User: The target is a nucleotidyltransferase domain-containing protein from Desulfurococcaceae: MLSRNFGKWLSRKLYVLKNWYNIASDVASILKKTIPNIEVYVFGSVIENKVSGASDVDILVVIPEDYDEFKTYLVLSKTLEDELGSTAYIIDLHVIHKSRLTMPPYKWWLKKSRRIL

The starting design is a 92-residue minibinder: DDELEREIREVRDDLENSDVADIIEAARELKDEELRADIIDEHEQIGRYLKALLKAVQNGEDVDPDLVRFLLRKIRRKIPKIVARVLAAIAQ

In silico complex, binder last:
């Protein structure tokens, strides 16, 4: 048996993965307050029902062209950490401009995604 | 901030390790186009993030050290996942 602290973290991670839709909805609400006019999608293993212990909740955030992708990624990551604490470790943000949605791999992720915002 | 810069460089060195580099070059030969693109894009994105983090710290930008360490831990977890995905695909 792993340490008790690791067991508690694993239980939290499994809860988040099982409840990914509600978690993603909370994330979208938080991010919307920070950056205007964003689109939010969930993709990856939680959508494809291929969740494992290595899984994260993959969230694609489409931001306006006048926002820098990396600086916005930092701002949103900080916001999620502040609001969600350790749960933010389980969220994998992908922050891009809309123009990249027509390009691989985002084009392919989008086909297998659930739009949240 | 010398310490934070060193921490970023260590993760960058992990990403640029010759064994990892060899694995990524092998990934370019994968026939599965979606898997190949996912792996290459993730590797490139991690590289871009590490470069941007290092630049921000070197330029004295006001970045939260705890946030940087949080992001470095997430990135460090991704590197072995990328390697494992490629090795699994090659073994097929």

Where do they meet?

Expert: The binder's third and fourth helices cover a site that includes the target's helical residues Phe70, Tyr73, Ser77, Lys78, Glu81, Tyr89, Pro105, Trp108 and Trp109, with Asp92 on a strand and Asp56 in a loop. All structures and effects on binding here are computed, not measured.

User: I'm planning to introduce Glu42Arg/Tyr49Leu into the binder. What happens to binding?

Expert: Predicted binding increases greatly, making this the incumbent, the best design so far. In helix 3, Glu42 sits near the target's like-charged Asp92, whereas arginine forms salt bridges with Asp58 and Asp92 and packs on Trp109. Leu49 keeps tyrosine's contacts with the target's Phe70 and Tyr73. Turning repulsion into attraction probably helps, though neither mutation is tested alone.

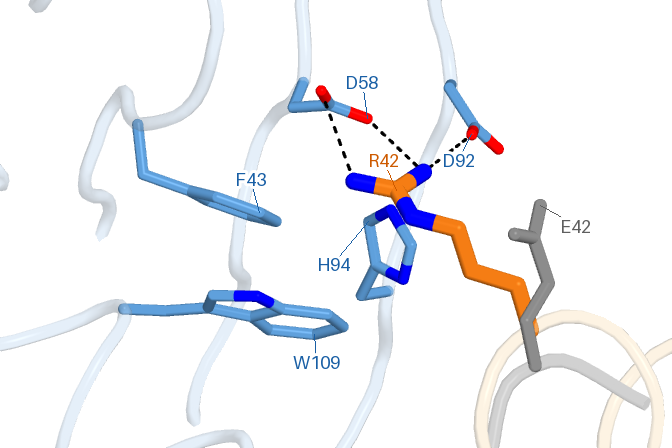
Glu42Arg near the target's Asp58, Asp92 and Trp109, with the old side chain gray, the new orange and target residues blue. In every panel, a dashed line is a polar contact in that particular model; the discussion ignores those that don't recur across predictions.

User: True or false: compared with the incumbent, Lys74Glu/Arg77Lys changes binding very little.

Expert: False; predicted binding deteriorates sharply, and no reliable pose emerges. In the incumbent's helix 4, Lys74 hydrogen-bonds to the target's backbone at Ala88 and Ile91, while Arg77 engages Asp56 and Tyr89. Glutamate cannot donate those hydrogen bonds and may be repelled by this acidic region, but either mutation could be responsible.

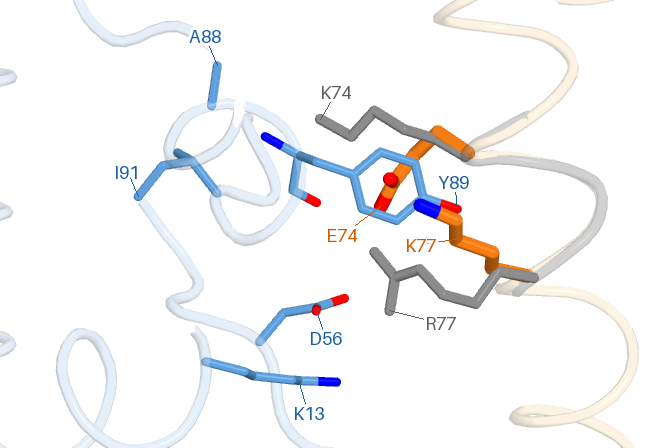
Lys74Glu/Arg77Lys laid onto the earlier pose, with the target's Asp56, Ala88, Tyr89 and Ile91.

User: Say whether Leu53Pro hurts or helps binding.

Expert: It hurts badly in the prediction, leaving no trustworthy pose. Leu53 packs against the target's Phe70. Proline lacks a backbone amide hydrogen and probably distorts helix 3.

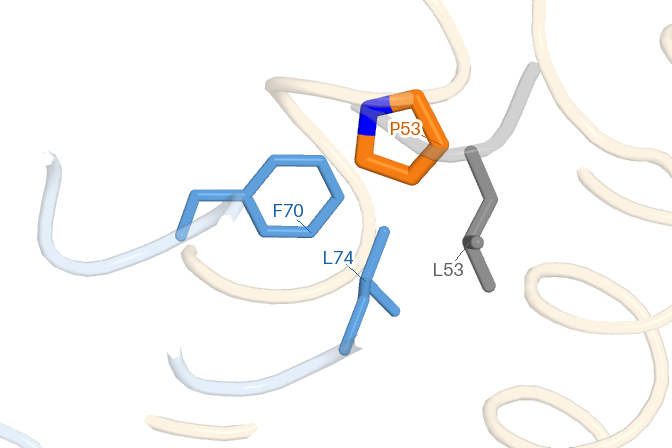
Leu53Pro beside the target's Phe70 and Leu74.

User: What happens if I introduce Leu67Arg?

Expert: Modelled binding decreases steeply. Leu67, in helix 4, rests on the target's Leu74, Ser77 and Lys78. Arginine retains Lys78 and pairs with Glu81, but loses the other packing. Binder Asp64 also loses its salt bridge to that lysine, and Leu53 leaves the target's Phe70. A long cation seems to unsettle this patch.

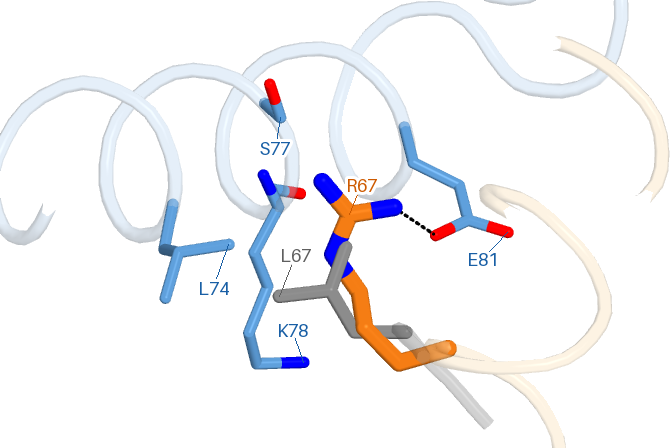
Leu67Arg with the target's Leu74, Ser77, Lys78 and Glu81.

User: True or false: Asp38Met makes little difference.

Expert: False; computed binding is far worse. Asp38, in helix 3, both packs on and hydrogen-bonds to the target's Trp109. Methionine keeps only the packing, suggesting that a good acceptor matters here. Binder Arg77 also loses its salt bridge to the target's Asp56.

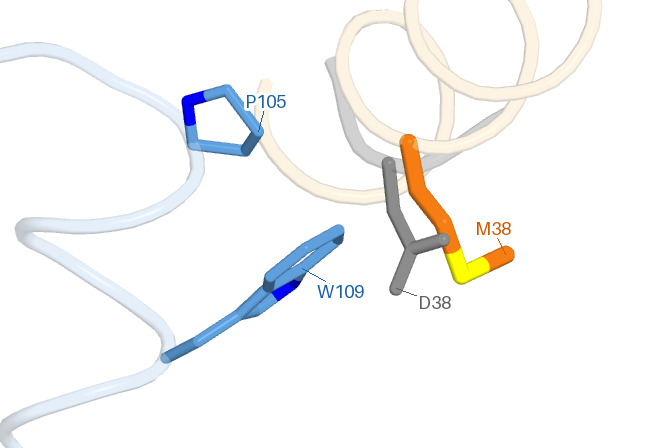
Asp38Met near the target's Pro105 and Trp109.

User: Does Lys78Asn on the binder hurt or help?

Expert: It is predicted to hurt. This helix 4 lysine pairs with the target's Asp92, while asparagine only grazes Asp56 and Asp92. Binder Lys74 also loses its hydrogen bond to the target's Ala88. Asparagine may be too short to engage either aspartate well.

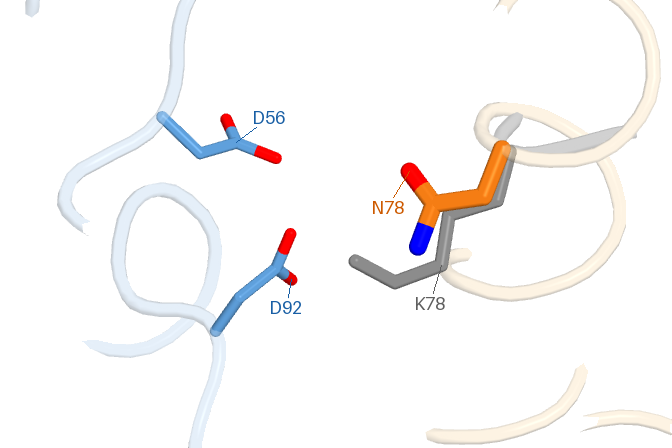
Lys78Asn with the target's Asp56 and Asp92.

User: I'm planning Leu71Met. What happens?

Expert: Predicted binding falls a long way. Leu71, in helix 4, packs on the target's Tyr73. Methionine keeps that and adds Ser77, though binder Lys74 again loses its bond to Ala88. These contacts hardly explain so large a drop.

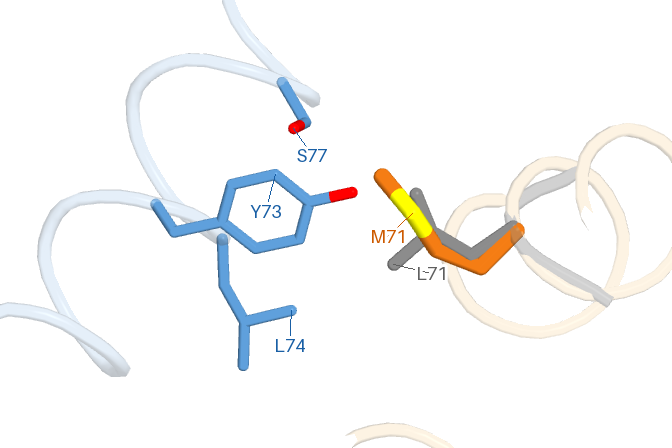
Leu71Met beside the target's Tyr73, Leu74 and Ser77.

User: True or false: Leu67Met/Phe70Ile changes binding very little.

Expert: False; modelled binding deteriorates severely, with no dependable pose. The incumbent's Leu67 lies on the target's Leu74, Ser77 and Lys78, and its Phe70 on Glu81, Ala88 and Tyr89. Reshaping both side chains may spoil the seating of helix 4, but their effects cannot be separated.

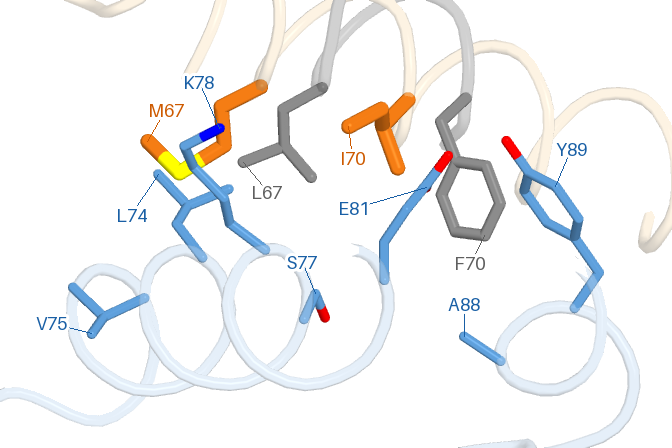
Leu67Met/Phe70Ile with the target's Leu74, Ser77, Lys78, Glu81 and Tyr89.

User: Say whether Asp41His hurts or helps.

Expert: It helps in the prediction and joins the incumbent. Asp41, in helix 3, packs only on the target's Pro105. Histidine adds packing on Tyr106 and Trp109 and hydrogen-bonds to Tyr106. Its ring plausibly suits this aromatic surface better than a small carboxylate does.

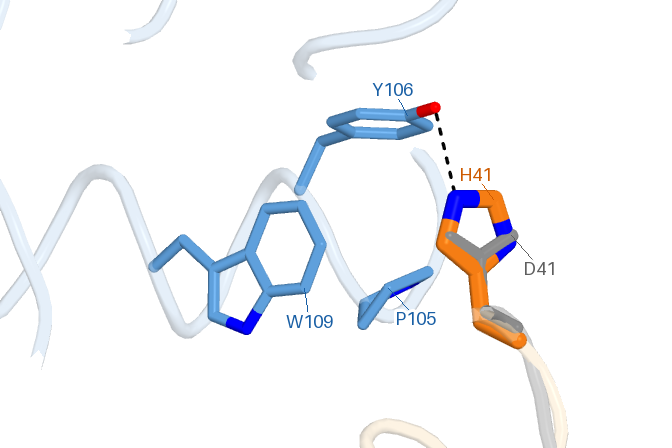
Asp41His with the target's Pro105, Tyr106 and Trp109.

User: What happens to binding with Glu33Phe/Asp38Trp?

Expert: It is predicted to decrease greatly. In helix 3, Glu33 packs on the target's Trp108, which phenylalanine merely brushes, and neighbouring Glu34 loses its packing there too. Trp38 touches the target's Trp109 without aspartate's hydrogen bond. That echoes Asp38Met, although both mutations may contribute.

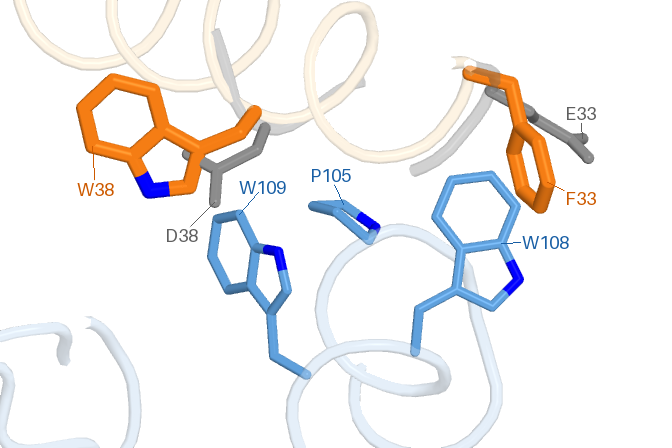
Glu33Phe/Asp38Trp near the target's Pro105, Trp108 and Trp109.

User: True or false: Asp19Val changes binding very little.

Expert: True, as computed. Neither side chain at this helix 2 position makes lasting contact with the target. The incumbent keeps Asp19.

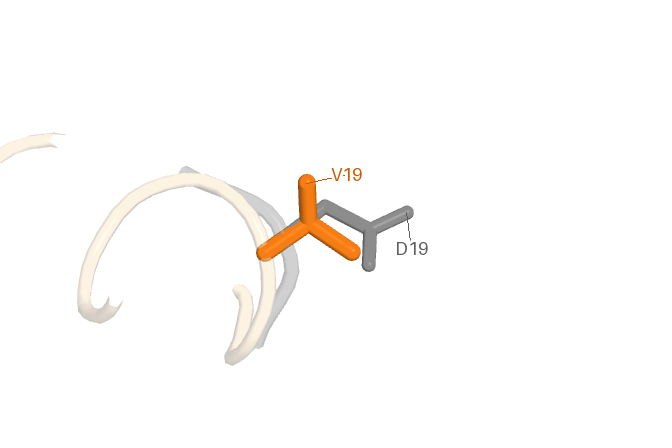
Asp19Val, with no target residue close enough to draw.

User: Does Ala56Val/Leu67His hurt or help?

Expert: It is predicted to help, and both mutations carry forward. In helix 3, valine reaches the target's Phe70, which alanine does not. His67 gives up leucine's contact with the target's Leu74 but still packs on Ser77 and Lys78, adding hydrogen bonds to Ser77, Glu81 and the Lys78 backbone. A compact polar ring may fit where arginine does not, though valine could account for the gain.

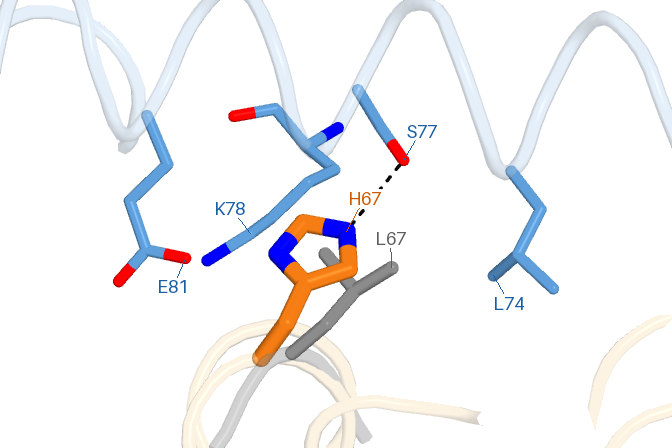
Leu67His with the target's Leu74, Ser77, Lys78 and Glu81.

User: I'm planning His41Met/Phe70Thr. What happens?

Expert: Predicted binding stays about level, so the incumbent stands. Met41 keeps packing on the target's Pro105 and Tyr106 but loses Trp109 and the hydrogen bond. Thr70 gives up the target's Ala88 and Tyr89 while hydrogen-bonding to Glu81. Binder Gln45 gains a hydrogen bond to the target's His94, so gains may offset losses.

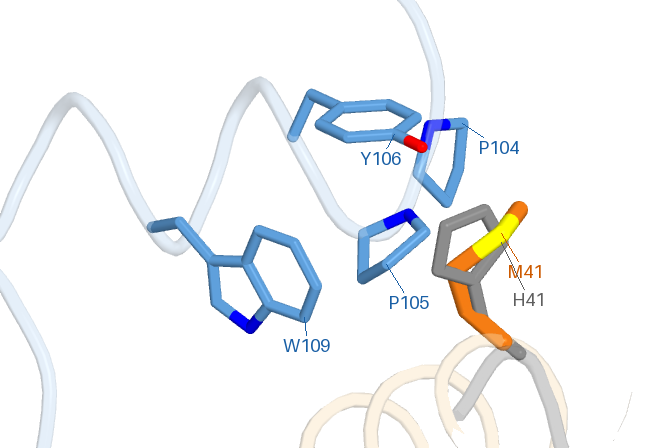
His41Met near the target's Pro105, Tyr106 and Trp109.

User: True or false: Ala52Asp/Lys74Leu leaves binding much as it is.

Expert: True in the model, and neither is kept. Asp52, in helix 3, touches the target's Phe70 as alanine does. Leu74 loses lysine's hydrogen bonds to the target's backbone but still packs on Tyr89. Those bonds appear dispensable here, so the earlier Lys74Glu/Arg77Lys result may reflect the negative charge or the loss of Arg77.

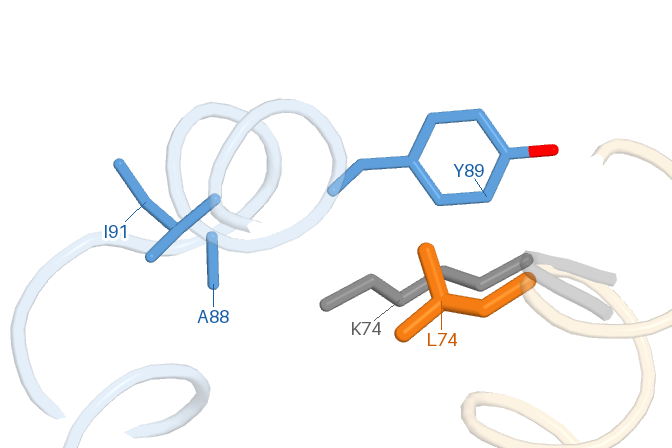
Lys74Leu with the target's Ala88, Tyr89 and Ile91.

User: Say whether Gln45Arg hurts or helps.

Expert: Neither, by prediction, so Gln45 stays. From helix 3, glutamine skims the target's Tyr106. Arginine pairs with Asp92, hydrogen-bonds to the Leu93 backbone and packs on His94. Perhaps this adds little because binder Arg42 and Lys78 already engage Asp92.

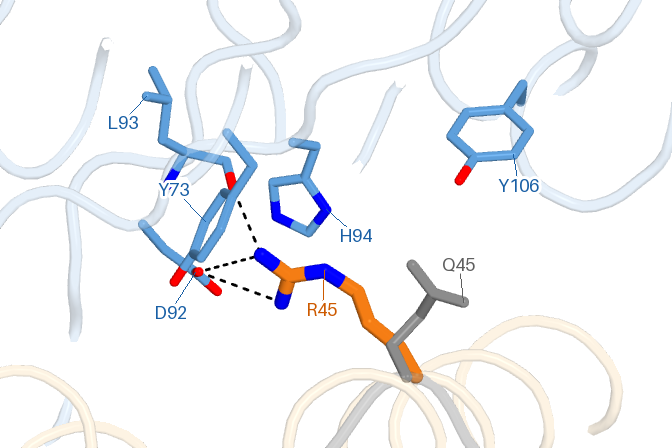
Gln45Arg with the target's Asp92, Leu93, His94 and Tyr106.

User: What happens if I introduce Asp14Glu/Lys78Gln?

Expert: Computed binding stays put, as does the incumbent. Position 14, in helix 1, has no steady target contact either way. Gln78 trades lysine's salt bridge with the target's Asp92 for a hydrogen bond to Asp56. Its greater reach than asparagine may explain the tolerance, though the surrounding design has also changed.

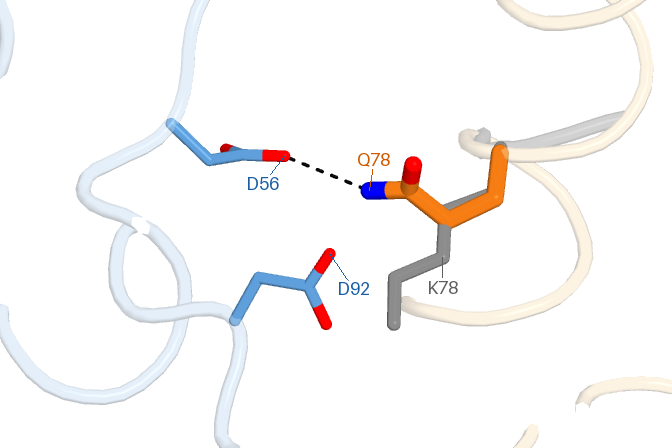
Lys78Gln beside the target's Asp56 and Asp92.

User: True or false: Glu34Val/Leu53Phe changes binding very little.

Expert: False; predicted binding deteriorates. Val34 still packs on the target's Trp108 but loses glutamate's salt bridge to Lys112. Phe53 presses on the target's Phe70 and Leu74, which leucine only grazes in this incumbent, while binder His67 loses its hydrogen bond to Ser77. The lost charge pair, the added bulk or both could be responsible.

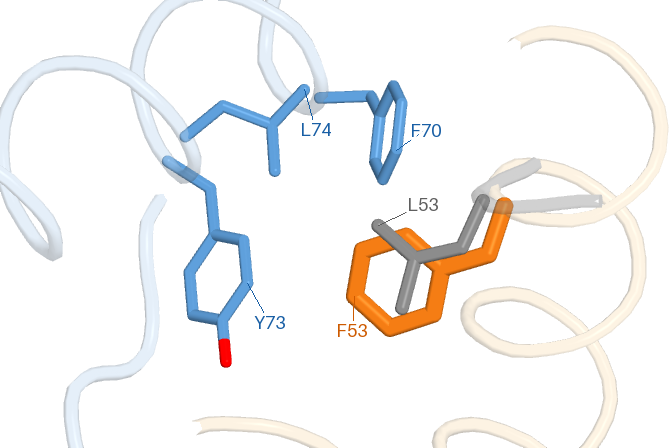
Leu53Phe with the target's Phe70, Tyr73 and Leu74.

User: Which design is best overall?

Expert: The one carrying Asp41His/Glu42Arg/Tyr49Leu/Ala56Val/Leu67His, which has a confidently modelled interface and far better predicted binding than the start: DDELEREIREVRDDLENSDVADIIEAARELKDEELRADIIHRHEQIGRLLKALLKVVQNGEDVDPDHVRFLLRKIRRKIPKIVARVLAAIAQ

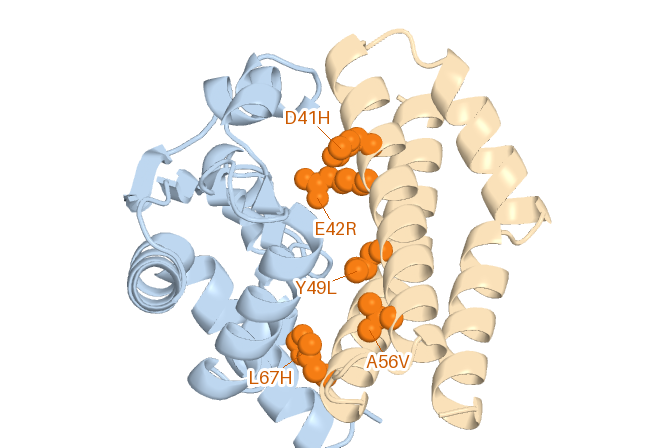
The final complex, target pale blue and binder pale orange, with side chains that differ from the start as orange spheres.

User: What does this target want from a binder?

Expert: Along the binder's helix 3, the predictions favor Glu34 facing the target's Lys112, Asp38 accepting a hydrogen bond from Trp109, histidine or perhaps methionine at 41 against Pro105 and Tyr106, and Arg42 between Asp58 and Asp92. Moderately sized hydrophobic residues at 49, 53 and 56 flank the target's Phe70.

Along helix 4, they favor His67 by the target's Ser77 and Glu81, Leu71 on Tyr73, and packing on Tyr89 from position 74. Binder Arg77, Lys78 and Lys81 face the acidic patch at Asp56 and Asp92, with glutamine apparently tolerated at 78.

They disfavor proline at 53, large hydrophobic residues at 38, arginine at 67, methionine at 71, asparagine at 78 and, less certainly, acidic residues facing the target's aspartates. Extra contacts alone do not ensure better predicted binding, and preferences drawn from paired mutations remain tentative.